# Antibody substitutions against lymphocyte antigen 75

Target, a C-type lectin domain of human lymphocyte antigen 75: YLNNLYKIIPKTLTWHSAKRECLKSNMQLVSITDPYQQAFLSVQALLHNSSLWIGLFSQDDELNFGWSDGKRLHFSRWAETNGQLEDCVVLDTDGFWKTVDCNDNQPGAICYY

Starting antibody Fv: VH: EVQLVESGGGLVQPGGSLKLSCAASGFTKSNSDVNWVRQAPGKGLEWVARIRRYADNYDTYYADSVKDRFTISRDDSKNTAYLQMNNLKTEDTAVYYCARKGPGNSPYFEYWGQGTLVTVSS VL: QTVVTQEPSLTVSPGGTVTLTCGSSTGAIEESDGVNWVQQKPGQAPRGLIGSTDYRYSGTPARFSGSLLGGKAALTLSGVQPEDEAEYYCLLKDGNLFVFGGGTKLTVL

Predicted structure:
């Protein structure tokens, strides 16, 4: 969207595997940094009817989230649940960000350039 | 420094019981799955049991070889996991290790304890 | 009943390159199988080397690399050192369970 190229990888992956799959295509796991980008990607997650890995993660046990491509976490779309105990993040079919175990499988991932 | 310490091993007769502990230190938050893995003398590693964290309802899983005899549990306030072993058999003789992921987004089996020896013999 | 198969033993010269493999009885290994590699030196506790196919854990030397190759998981050691002589286990996620391979004894001669 808007001079960015996006790719959905429709494969069952862990977060680390998703990051690697994006890198194979010279892309990155997506950073969602503005509400128009969020809206576009939410529609894609709904159309694919699956939760998708995004580049948001915590590298420590303090739940300090950041984007894997180094962008600052400024905009957010967290779900209202108390699911923030996990260290990796999906964009779910309802358009909200939900924390999930980085080592569990998810049905896909979003890459961008 | 991250450290896992197993304890509670020892010599027991067949049909007996033991409870193993795995105490974690150096983690700022005990928020990960805990696994028990055993190694019989001269043999390879065998996965034994898994307990999920609070966010995953503390769900438990067992290898078929120990199902209905072993119970895994955890006490997050003590940062400790347990393995209750009942109706022990000679084939349960092994060094028992606990394993745990590292901080944040690390995969499953980064950290291992030193192990505790369980010997089942008459 | 998933069975995970590894070479029983391999030999490599110091400075050489060796590839250890890990296969599954249920079919080709995929990214979602979450392969981990564990090193155990004689008389020592196991140590995690690599998780999620190719993620090096802290302290794992750069000469260790993981990949998927020809339907198997692979651990490649480039520039092997004498201290790499150890037993190497792979393990796979099988639903909510884990399955270890039989281990590969690597001898450095």
């Amino acid at each position: 969207y808007l001079n960015n190229l996006y790719k959905i990888i429709p494969k069952t992956l862990t977060w680390h595997s998703a990051k690697r799959e994006c890198l194979k295509s010279n892309m990155q796991l997506v950073s969602i940094t503005d509400p128009y980008q969020q809206a576009f990607l939410s529609v894609q997650a709904l159309l694919h009817n699956s939760s998708l890995w995004i580049g948001l993660f915590s590298q420590d046990d303090e739940l300090n989230f950041g984007w894997s491509d180094g962008k600052r976490l400024h905009f957010s779309r967290w779900a209202e649940t108390n699911g923030q105990l996990e260290d990796c993040v999906v964009l779910d079919t309802d358009g909200f960000w939900k924390t999930v175990d980085c080592n569990d499988n998810q049905p896909g991932a979003i890459c961008y350039y | 420094e991250v450290q896992l310490v197993e304890s509670g091993g020892g010599l027991v007769q067949p049909g007996g019981s033991l409870k193993l502990s795995c105490a974690a230190s150096g983690f700022t938050k005990s928020n990960s799955d805990v696994n028990w893995v055993r190694q019989a003398p001269g043999k390879g590693l065998e996965w034994v049991a898994r307990i999920r964290r609070y966010a995953d309802n503390y769900d438990t899983y067992y290898a078929d070889s120990v199902k209905d005899r072993f119970t895994i549990s955890r006490d997050d306030s003590k940062n400790t996991a347990y393995l209750q072993m009942n109706n022990l058999k000679t084939e349960d003789t092994a060094v028992y290790y606990c394993a745990r992921k590292g901080p944040g987004n690390s995969p499953y089996f980064e950290y291992w304890g030193q192990g505790t020896l369980v010997t089942v013999s008459s | 009943q998933t069975v995970v198969t590894q070479e029983p033993s391999l030999t490599v010269s110091p400075g050489g390159t060796v590839t250890l493999t890990c296969g599954s009885s249920t079919g080709a290994i995929e990214e979602s199988d979450g392969v981990n590699w564990v090193q155990q030196k004689p008389g020592q506790a196991p140590r995690g080397l690599i998780g999620s196919t190719d993620y090096r854990y802290s302290g794992t030397p750069a000469r260790f690399s993981g990949s998927l190759l020809g339907g198997k998981a692979a651990l490649t050691l480039s520039g092997v050192q004498p201290e790499d002589e150890a037993e190497y286990y792979c393990l796979l996620k099988d639903g909510n369970l884990f399955v270890f391979g039989g281990g590969t004894k690597l001898t450095v001669l």

The target site combines acidic loops (D60, D61, E86, D87, D101, D104) with a helix bearing H16, S17 and R20. Numbering is sequential along each chain. Antibody residues are marked heavy-chain or light-chain; all others belong to the target.

Structures and effects on binding are computational predictions, not measurements. Each variant is compared with its parent, the best design so far.

## Heavy-chain P107Q, light-chain D54E

Problem: Heavy-chain P107 rests against H16, and light-chain D54 salt-bridges R20. What do glutamine and glutamate, respectively, do?

Solution: Computed binding goes down sharply, and the parent stays. No reliable pose emerges; lost loop rigidity or an overlong acid could be responsible.

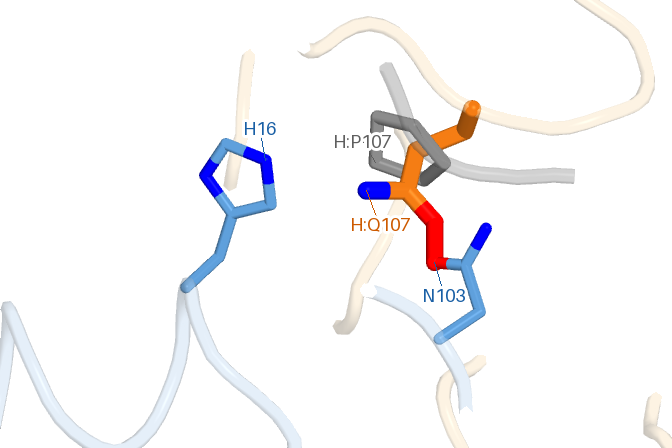
Heavy-chain P107Q near target H16 and N103, with the old side chain gray, the new orange and target residues blue. In every panel, a dashed line is a polar contact in that particular model; the description keeps to bonds found in a majority of the models.

## Heavy-chain N31R/R53Y

Problem: Heavy-chain N31 hydrogen-bonds to the L85 backbone, and heavy-chain R53 salt-bridges E86. How do arginine and tyrosine fare?

Solution: This variant is expected to be a much stronger binder and becomes the parent. The arginine salt-bridges D87, bonds to the D60 and D61 backbones and touches L63. The tyrosine lies against E86 and D101, hydrogen-bonding to both. Together they probably engage the acidic loops more fully.

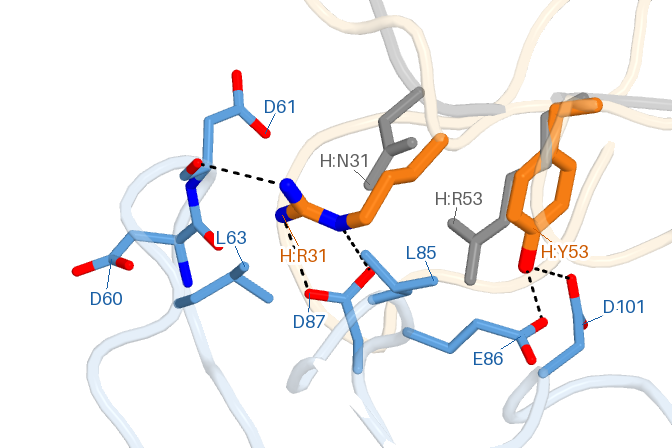
Heavy-chain N31R/R53Y among target D60, D61, E86, D87 and D101.

## Heavy-chain D56Q, light-chain T53Y

Problem: Heavy-chain D56 sits near E86, D101 and D104, while light-chain T53 touches R20. What follows from glutamine and tyrosine?

Solution: Computed binding goes up, and both substitutions carry forward. The glutamine hydrogen-bonds to E86, and the tyrosine meets S17. Relief of charge repulsion, helix packing or both may account for the gain.

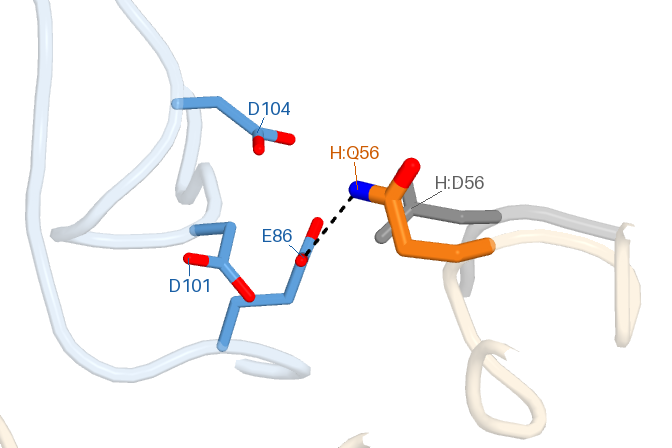
Heavy-chain D56Q near target E86, D101 and D104.

## Heavy-chain Y53R/G104S

Problem: Heavy-chain Y53 bonds to E86 and D101, and the heavy-chain G104 backbone to D61. What happens with arginine and serine?

Solution: The pair is predicted to weaken binding greatly and is dropped. The pose is uncertain. The starting design docks with this arginine, so suspicion falls partly on losing glycine's backbone freedom.

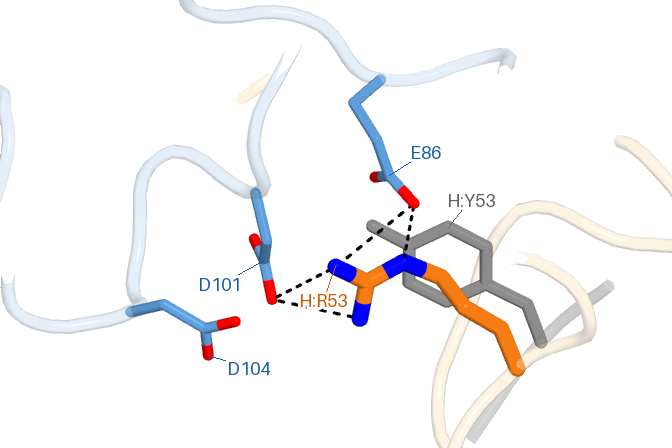
Heavy-chain Y53R near target E86, D101 and D104.

## Heavy-chain R31D/Q56R

Problem: Heavy-chain R31 pairs with D87, and heavy-chain Q56 bonds to E86. How do aspartate and arginine compare?

Solution: Computed binding goes down; the parent stays. The new arginine salt-bridges E86 and D104, but the aspartate faces D61 and D87, where repulsion probably outweighs that gain.

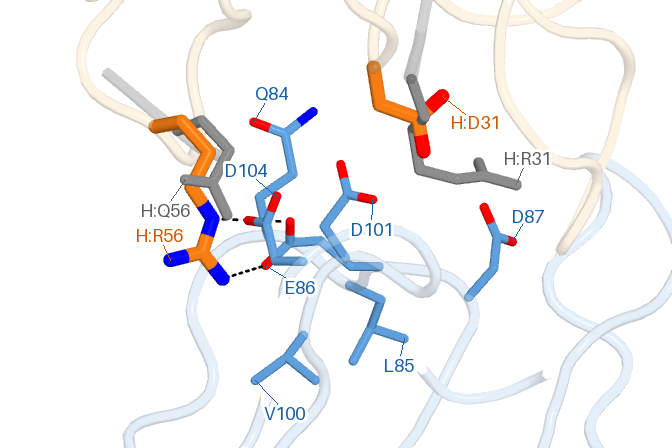
Heavy-chain R31D/Q56R with target E86, D87 and D104.

## Heavy-chain Q56N/Y108H

Problem: Heavy-chain Q56 bonds to E86, and heavy-chain Y108 to the N103 backbone. What do asparagine and histidine change?

Solution: Computed binding is about level, and the parent is kept. Asparagine retains the E86 bond. Histidine touches N103 without bonding, suggesting that the tyrosine's bond is dispensable.

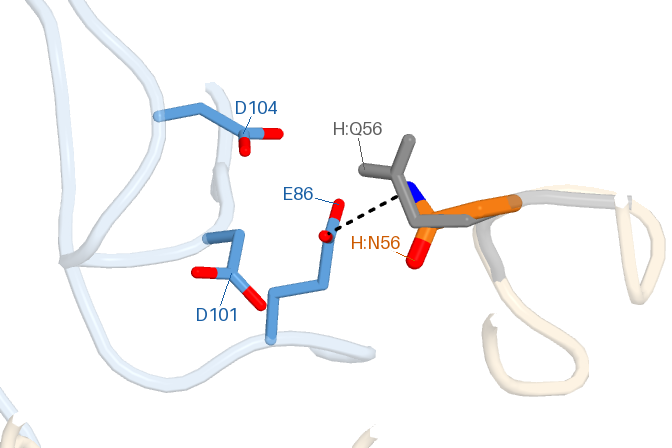
Heavy-chain Q56N near target E86, D101 and D104.

## Heavy-chain K29S/Y108P

Problem: Heavy-chain K29 touches D61, while heavy-chain Y108 touches and bonds to N103. What about serine and proline?

Solution: The pair is predicted to strengthen binding, giving a new parent. Serine still meets D61, and proline meets N103 without the bond. The contacts do not explain the gain, though proline may stiffen the loop.

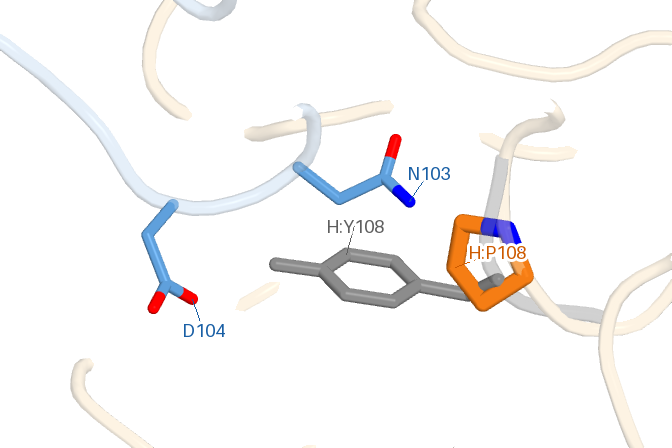
Heavy-chain Y108P beside target N103 and D104.

## Heavy-chain P103D, light-chain S52L

Problem: Heavy-chain P103 touches D60, and light-chain S52 hydrogen-bonds to T14. How do aspartate and leucine fare?

Solution: Computed binding goes down steeply; neither is kept. Aspartate sits against acidic D61, while leucine touches T14 and H16 without bonding. Repulsion and the lost bond may both contribute.

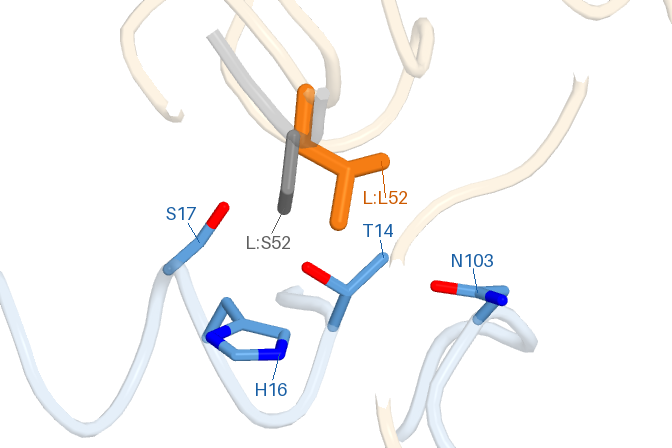
Light-chain S52L near target T14 and H16.

## Heavy-chain R31K, light-chain S52T

Problem: Heavy-chain R31 links D60, D61 and D87, and light-chain S52 bonds to T14. What do lysine and threonine do?

Solution: A much weaker binder is expected, so the parent stays. Lysine keeps the D61 bond but loses D60 and D87, and threonine bonds to R20 instead of T14. Positive charge alone may not replace arginine's branched array of hydrogen-bond donors.

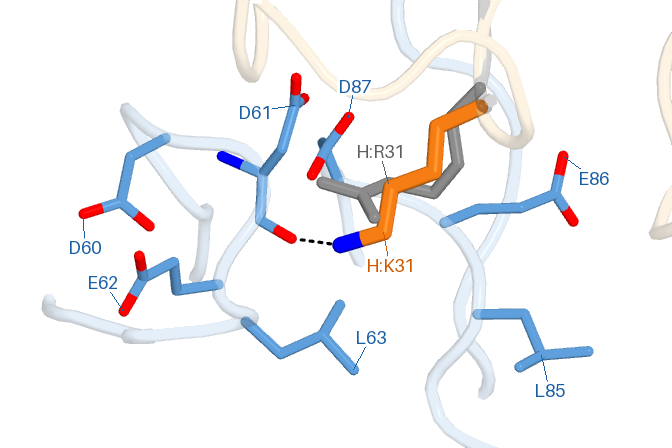
Heavy-chain R31K among target D60, D61, L63 and D87.

## Heavy-chain P103H, light-chain E31W

Problem: Heavy-chain P103 touches D60, and light-chain E31 salt-bridges K11 near E21. What follows from histidine and tryptophan?

Solution: Computed binding goes down, and both are dropped. Histidine bonds to D61; tryptophan covers K11, L13 and S17 and bonds to E21. These contacts may not repay losing the salt bridge or proline's rigidity.

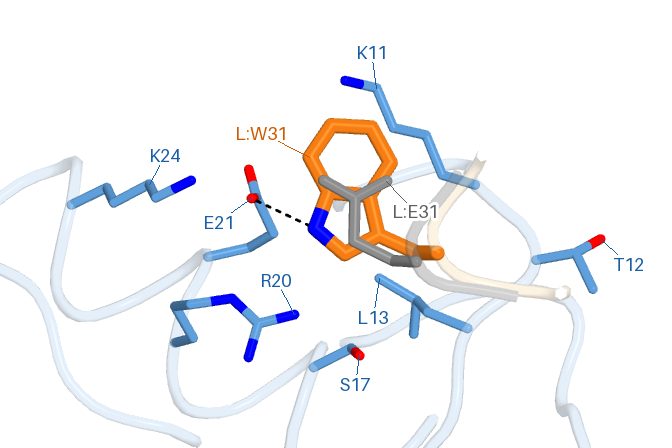
Light-chain E31W with target K11, L13, S17 and E21.

## Heavy-chain N105F, light-chain E31T

Problem: Heavy-chain N105 touches F57 and C102, its backbone bonding to H16 and S58. Light-chain E31 pairs with K11. How do phenylalanine and threonine compare?

Solution: They are predicted to weaken binding; the parent stays. Phenylalanine adds contact with W15, and threonine bonds to the T12 backbone. Losing the H16 bond and K11 bridge plausibly costs more.

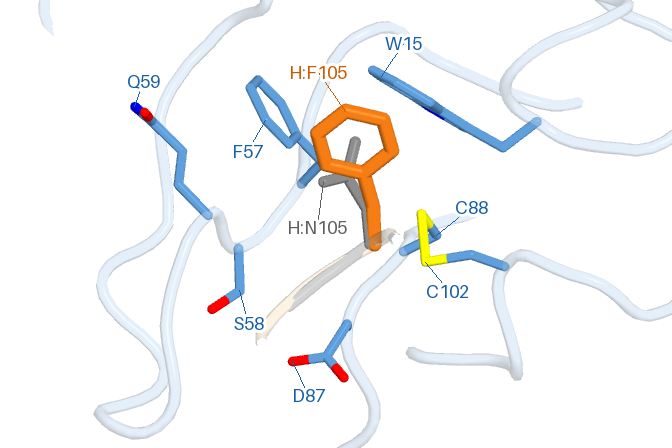
Heavy-chain N105F among target W15, F57, S58 and C102.

## Heavy-chain Y53S, light-chain Y53I

Problem: Heavy-chain Y53 engages E86 and D101, while light-chain Y53 spans S17 and R20. What happens with serine and isoleucine?

Solution: This variant is expected to be a weaker binder and is set aside. Serine makes no lasting contact, and isoleucine reaches only R20, so reduced coverage is a likely cause.

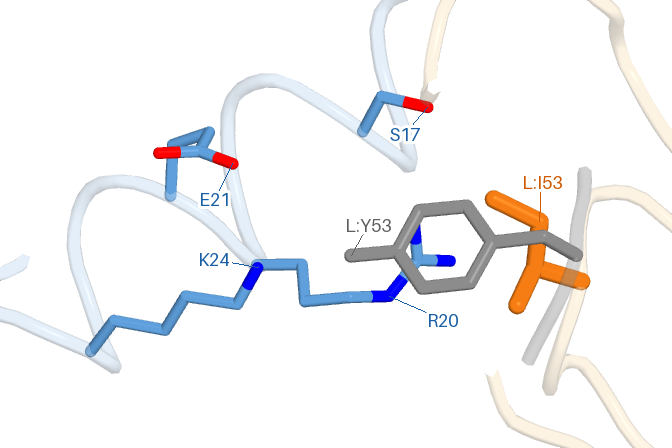
Light-chain Y53I beside target S17 and R20.

## Heavy-chain Y53R, light-chain Y53T

Problem: Heavy-chain Y53 bonds to E86 and D101, and light-chain Y53 covers S17 and R20. What do the starting arginine and threonine do here?

Solution: Computed binding goes down; the parent remains. Arginine salt-bridges both acids, but heavy-chain R52 loses its D104 bridge, and threonine only grazes the helix. Either loss could matter.

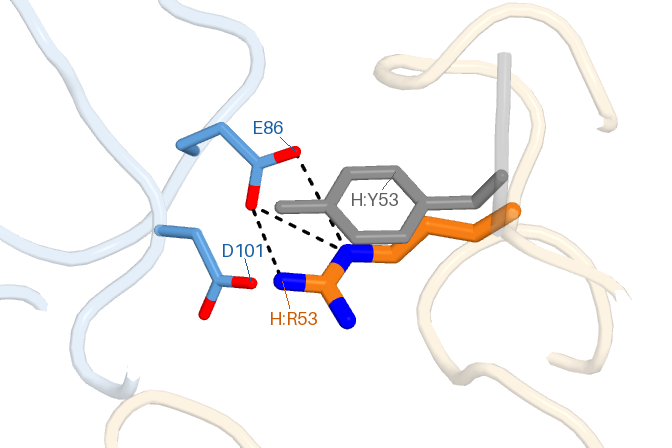
Heavy-chain Y53R with target E86 and D101.

## Heavy-chain Y53T, light-chain K93R

Problem: Heavy-chain Y53 engages E86 and D101, and light-chain K93 bonds to the N103 backbone. What about threonine and arginine?

Solution: Computed binding is essentially unchanged, so the parent stays. Threonine scarcely reaches E86, while arginine keeps the N103 bond and salt-bridges D104. The gain may offset the loss.

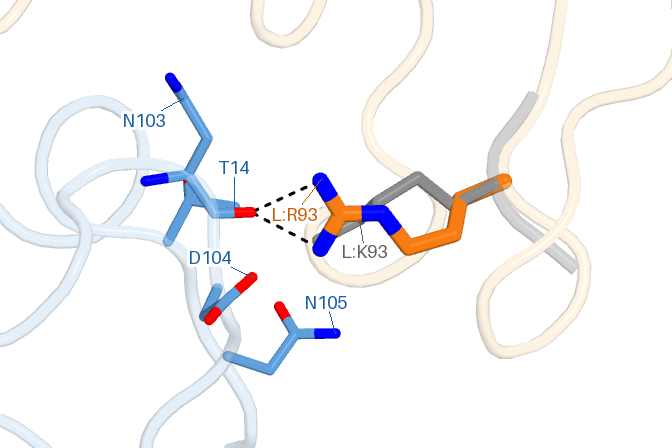
Light-chain K93R near target N103 and D104.

## Heavy-chain R31D, light-chain S32L

Problem: Heavy-chain R31 pairs with D87. Light-chain S32 touches T12, its backbone bonding to target N105. How do aspartate and leucine fare?

Solution: They are predicted to weaken binding severely and are dropped. No dependable pose remains, so charge repulsion and crowding are only possible explanations.

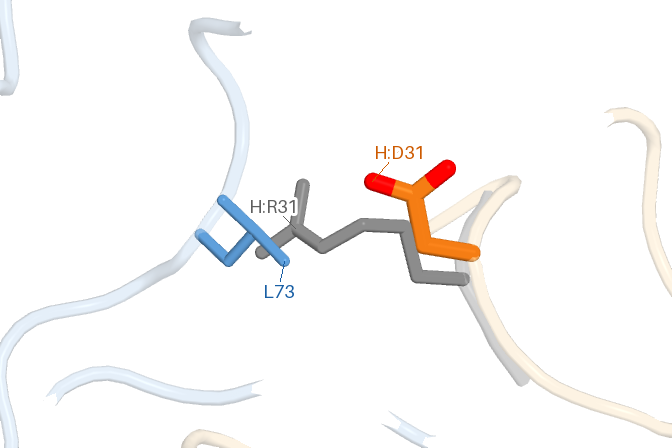
Heavy-chain R31D with target L73, the old binder laid onto the new pose.

## Heavy-chain Q56V, light-chain S32Q

Problem: Heavy-chain Q56 bonds to E86, and light-chain S32 contacts target T12 and N105. What do valine and glutamine change?

Solution: Computed binding goes down sharply; the parent stays. Valine merely brushes E86, and glutamine keeps T12 but loses target N105. Heavy-chain Y53 also stops bonding to E86, so lost hydrogen bonds probably contribute.

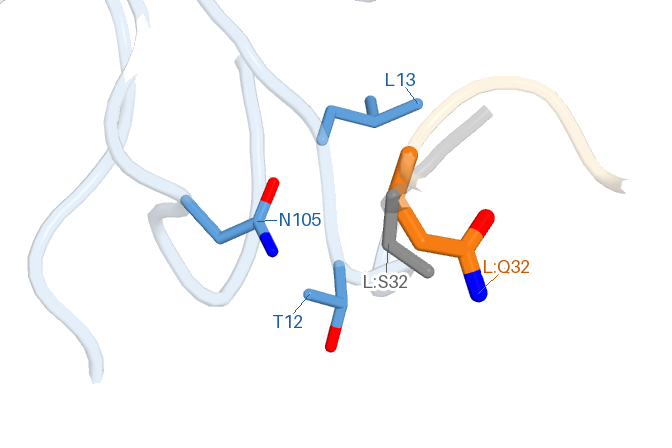
Light-chain S32Q near target T12, L13 and N105.

## Heavy-chain A55F, light-chain S32H

Problem: Heavy-chain A55 touches E86, and light-chain S32 contacts target T12 and N105. What follows from phenylalanine and histidine?

Solution: A weaker binder is expected, and neither is kept. Phenylalanine adds L85, and histidine preserves serine's contacts. These contacts leave the decline unexplained, although heavy-chain R31 loses its D60 bond.

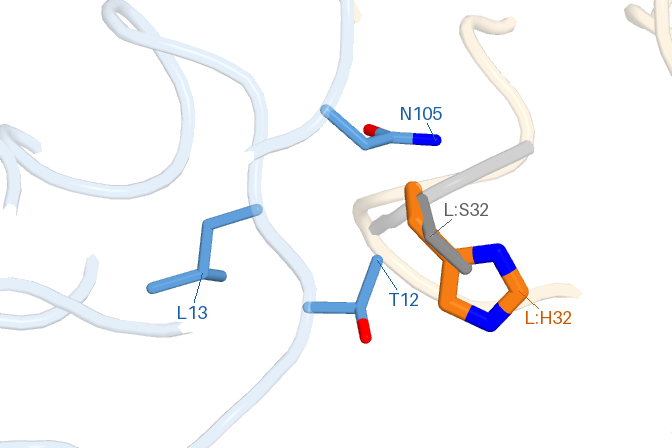
Light-chain S32H near target T12, L13 and N105.

## Heavy-chain R31N/Y53R

Problem: Heavy-chain R31 links D60, D61 and D87, while heavy-chain Y53 engages E86 and D101. How do the starting asparagine and arginine compare?

Solution: Computed binding goes down greatly, and the parent stays. Asparagine bonds only to the L85 backbone. Arginine salt-bridges E86 and D101, apparently too little to replace the lost network.

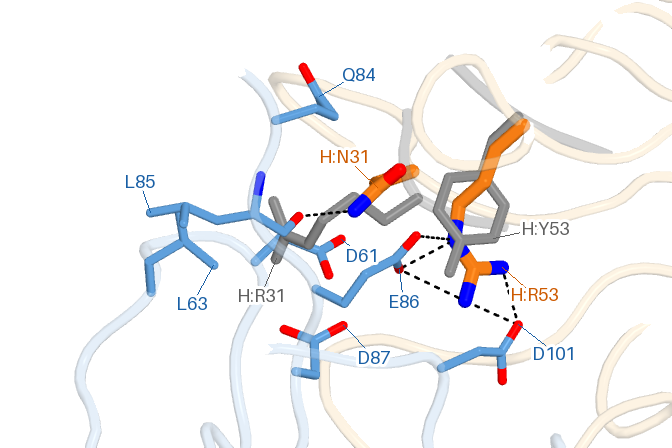
Heavy-chain R31N/Y53R among target D61, L85, E86, D87 and D101.

## The design and its interface

The best design carries heavy-chain K29S/N31R/R53Y/D56Q/Y108P and light-chain T53Y. Its interface is confidently modelled, and it is expected to be a much stronger binder than the start.

Its sequence: VH: EVQLVESGGGLVQPGGSLKLSCAASGFTSSRSDVNWVRQAPGKGLEWVARIRYYAQNYDTYYADSVKDRFTISRDDSKNTAYLQMNNLKTEDTAVYYCARKGPGNSPPFEYWGQGTLVTVSS VL: QTVVTQEPSLTVSPGGTVTLTCGSSTGAIEESDGVNWVQQKPGQAPRGLIGSYDYRYSGTPARFSGSLLGGKAALTLSGVQPEDEAEYYCLLKDGNLFVFGGGTKLTVL

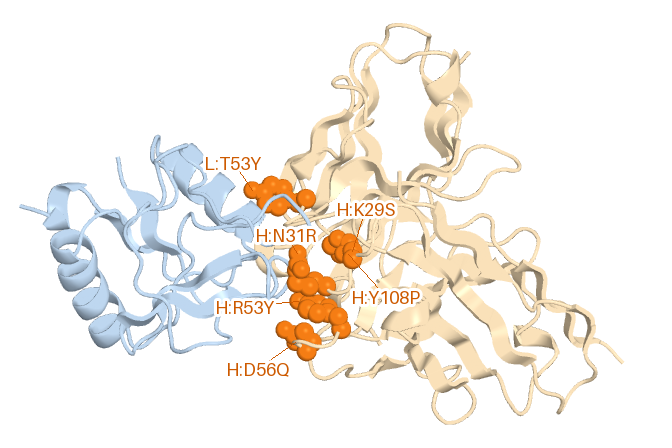
The final complex, target pale blue and binder pale orange, with side chains that differ from the start as orange spheres.

Because substitutions come in pairs, preferences at single positions are inferences. Against the acidic loops, the predictions favor hydrogen-bond donors: arginine at heavy-chain 31, tyrosine at heavy-chain 53 and a neutral amide at heavy-chain 56, alongside the salt-bridging heavy-chain R52. Threonine at heavy-chain 53 is tolerated together with light-chain K93R.

They also favor prolines at heavy-chain 103, 107 and 108, around heavy-chain N105. On the helix side, they favor tyrosine at light-chain 53, small serines at light-chain 32 and 52, and the acids light-chain E31 and light-chain D54 facing target K11 and R20. They disfavor acids at heavy-chain 31, 56 and 103, and larger side chains in place of those two serines.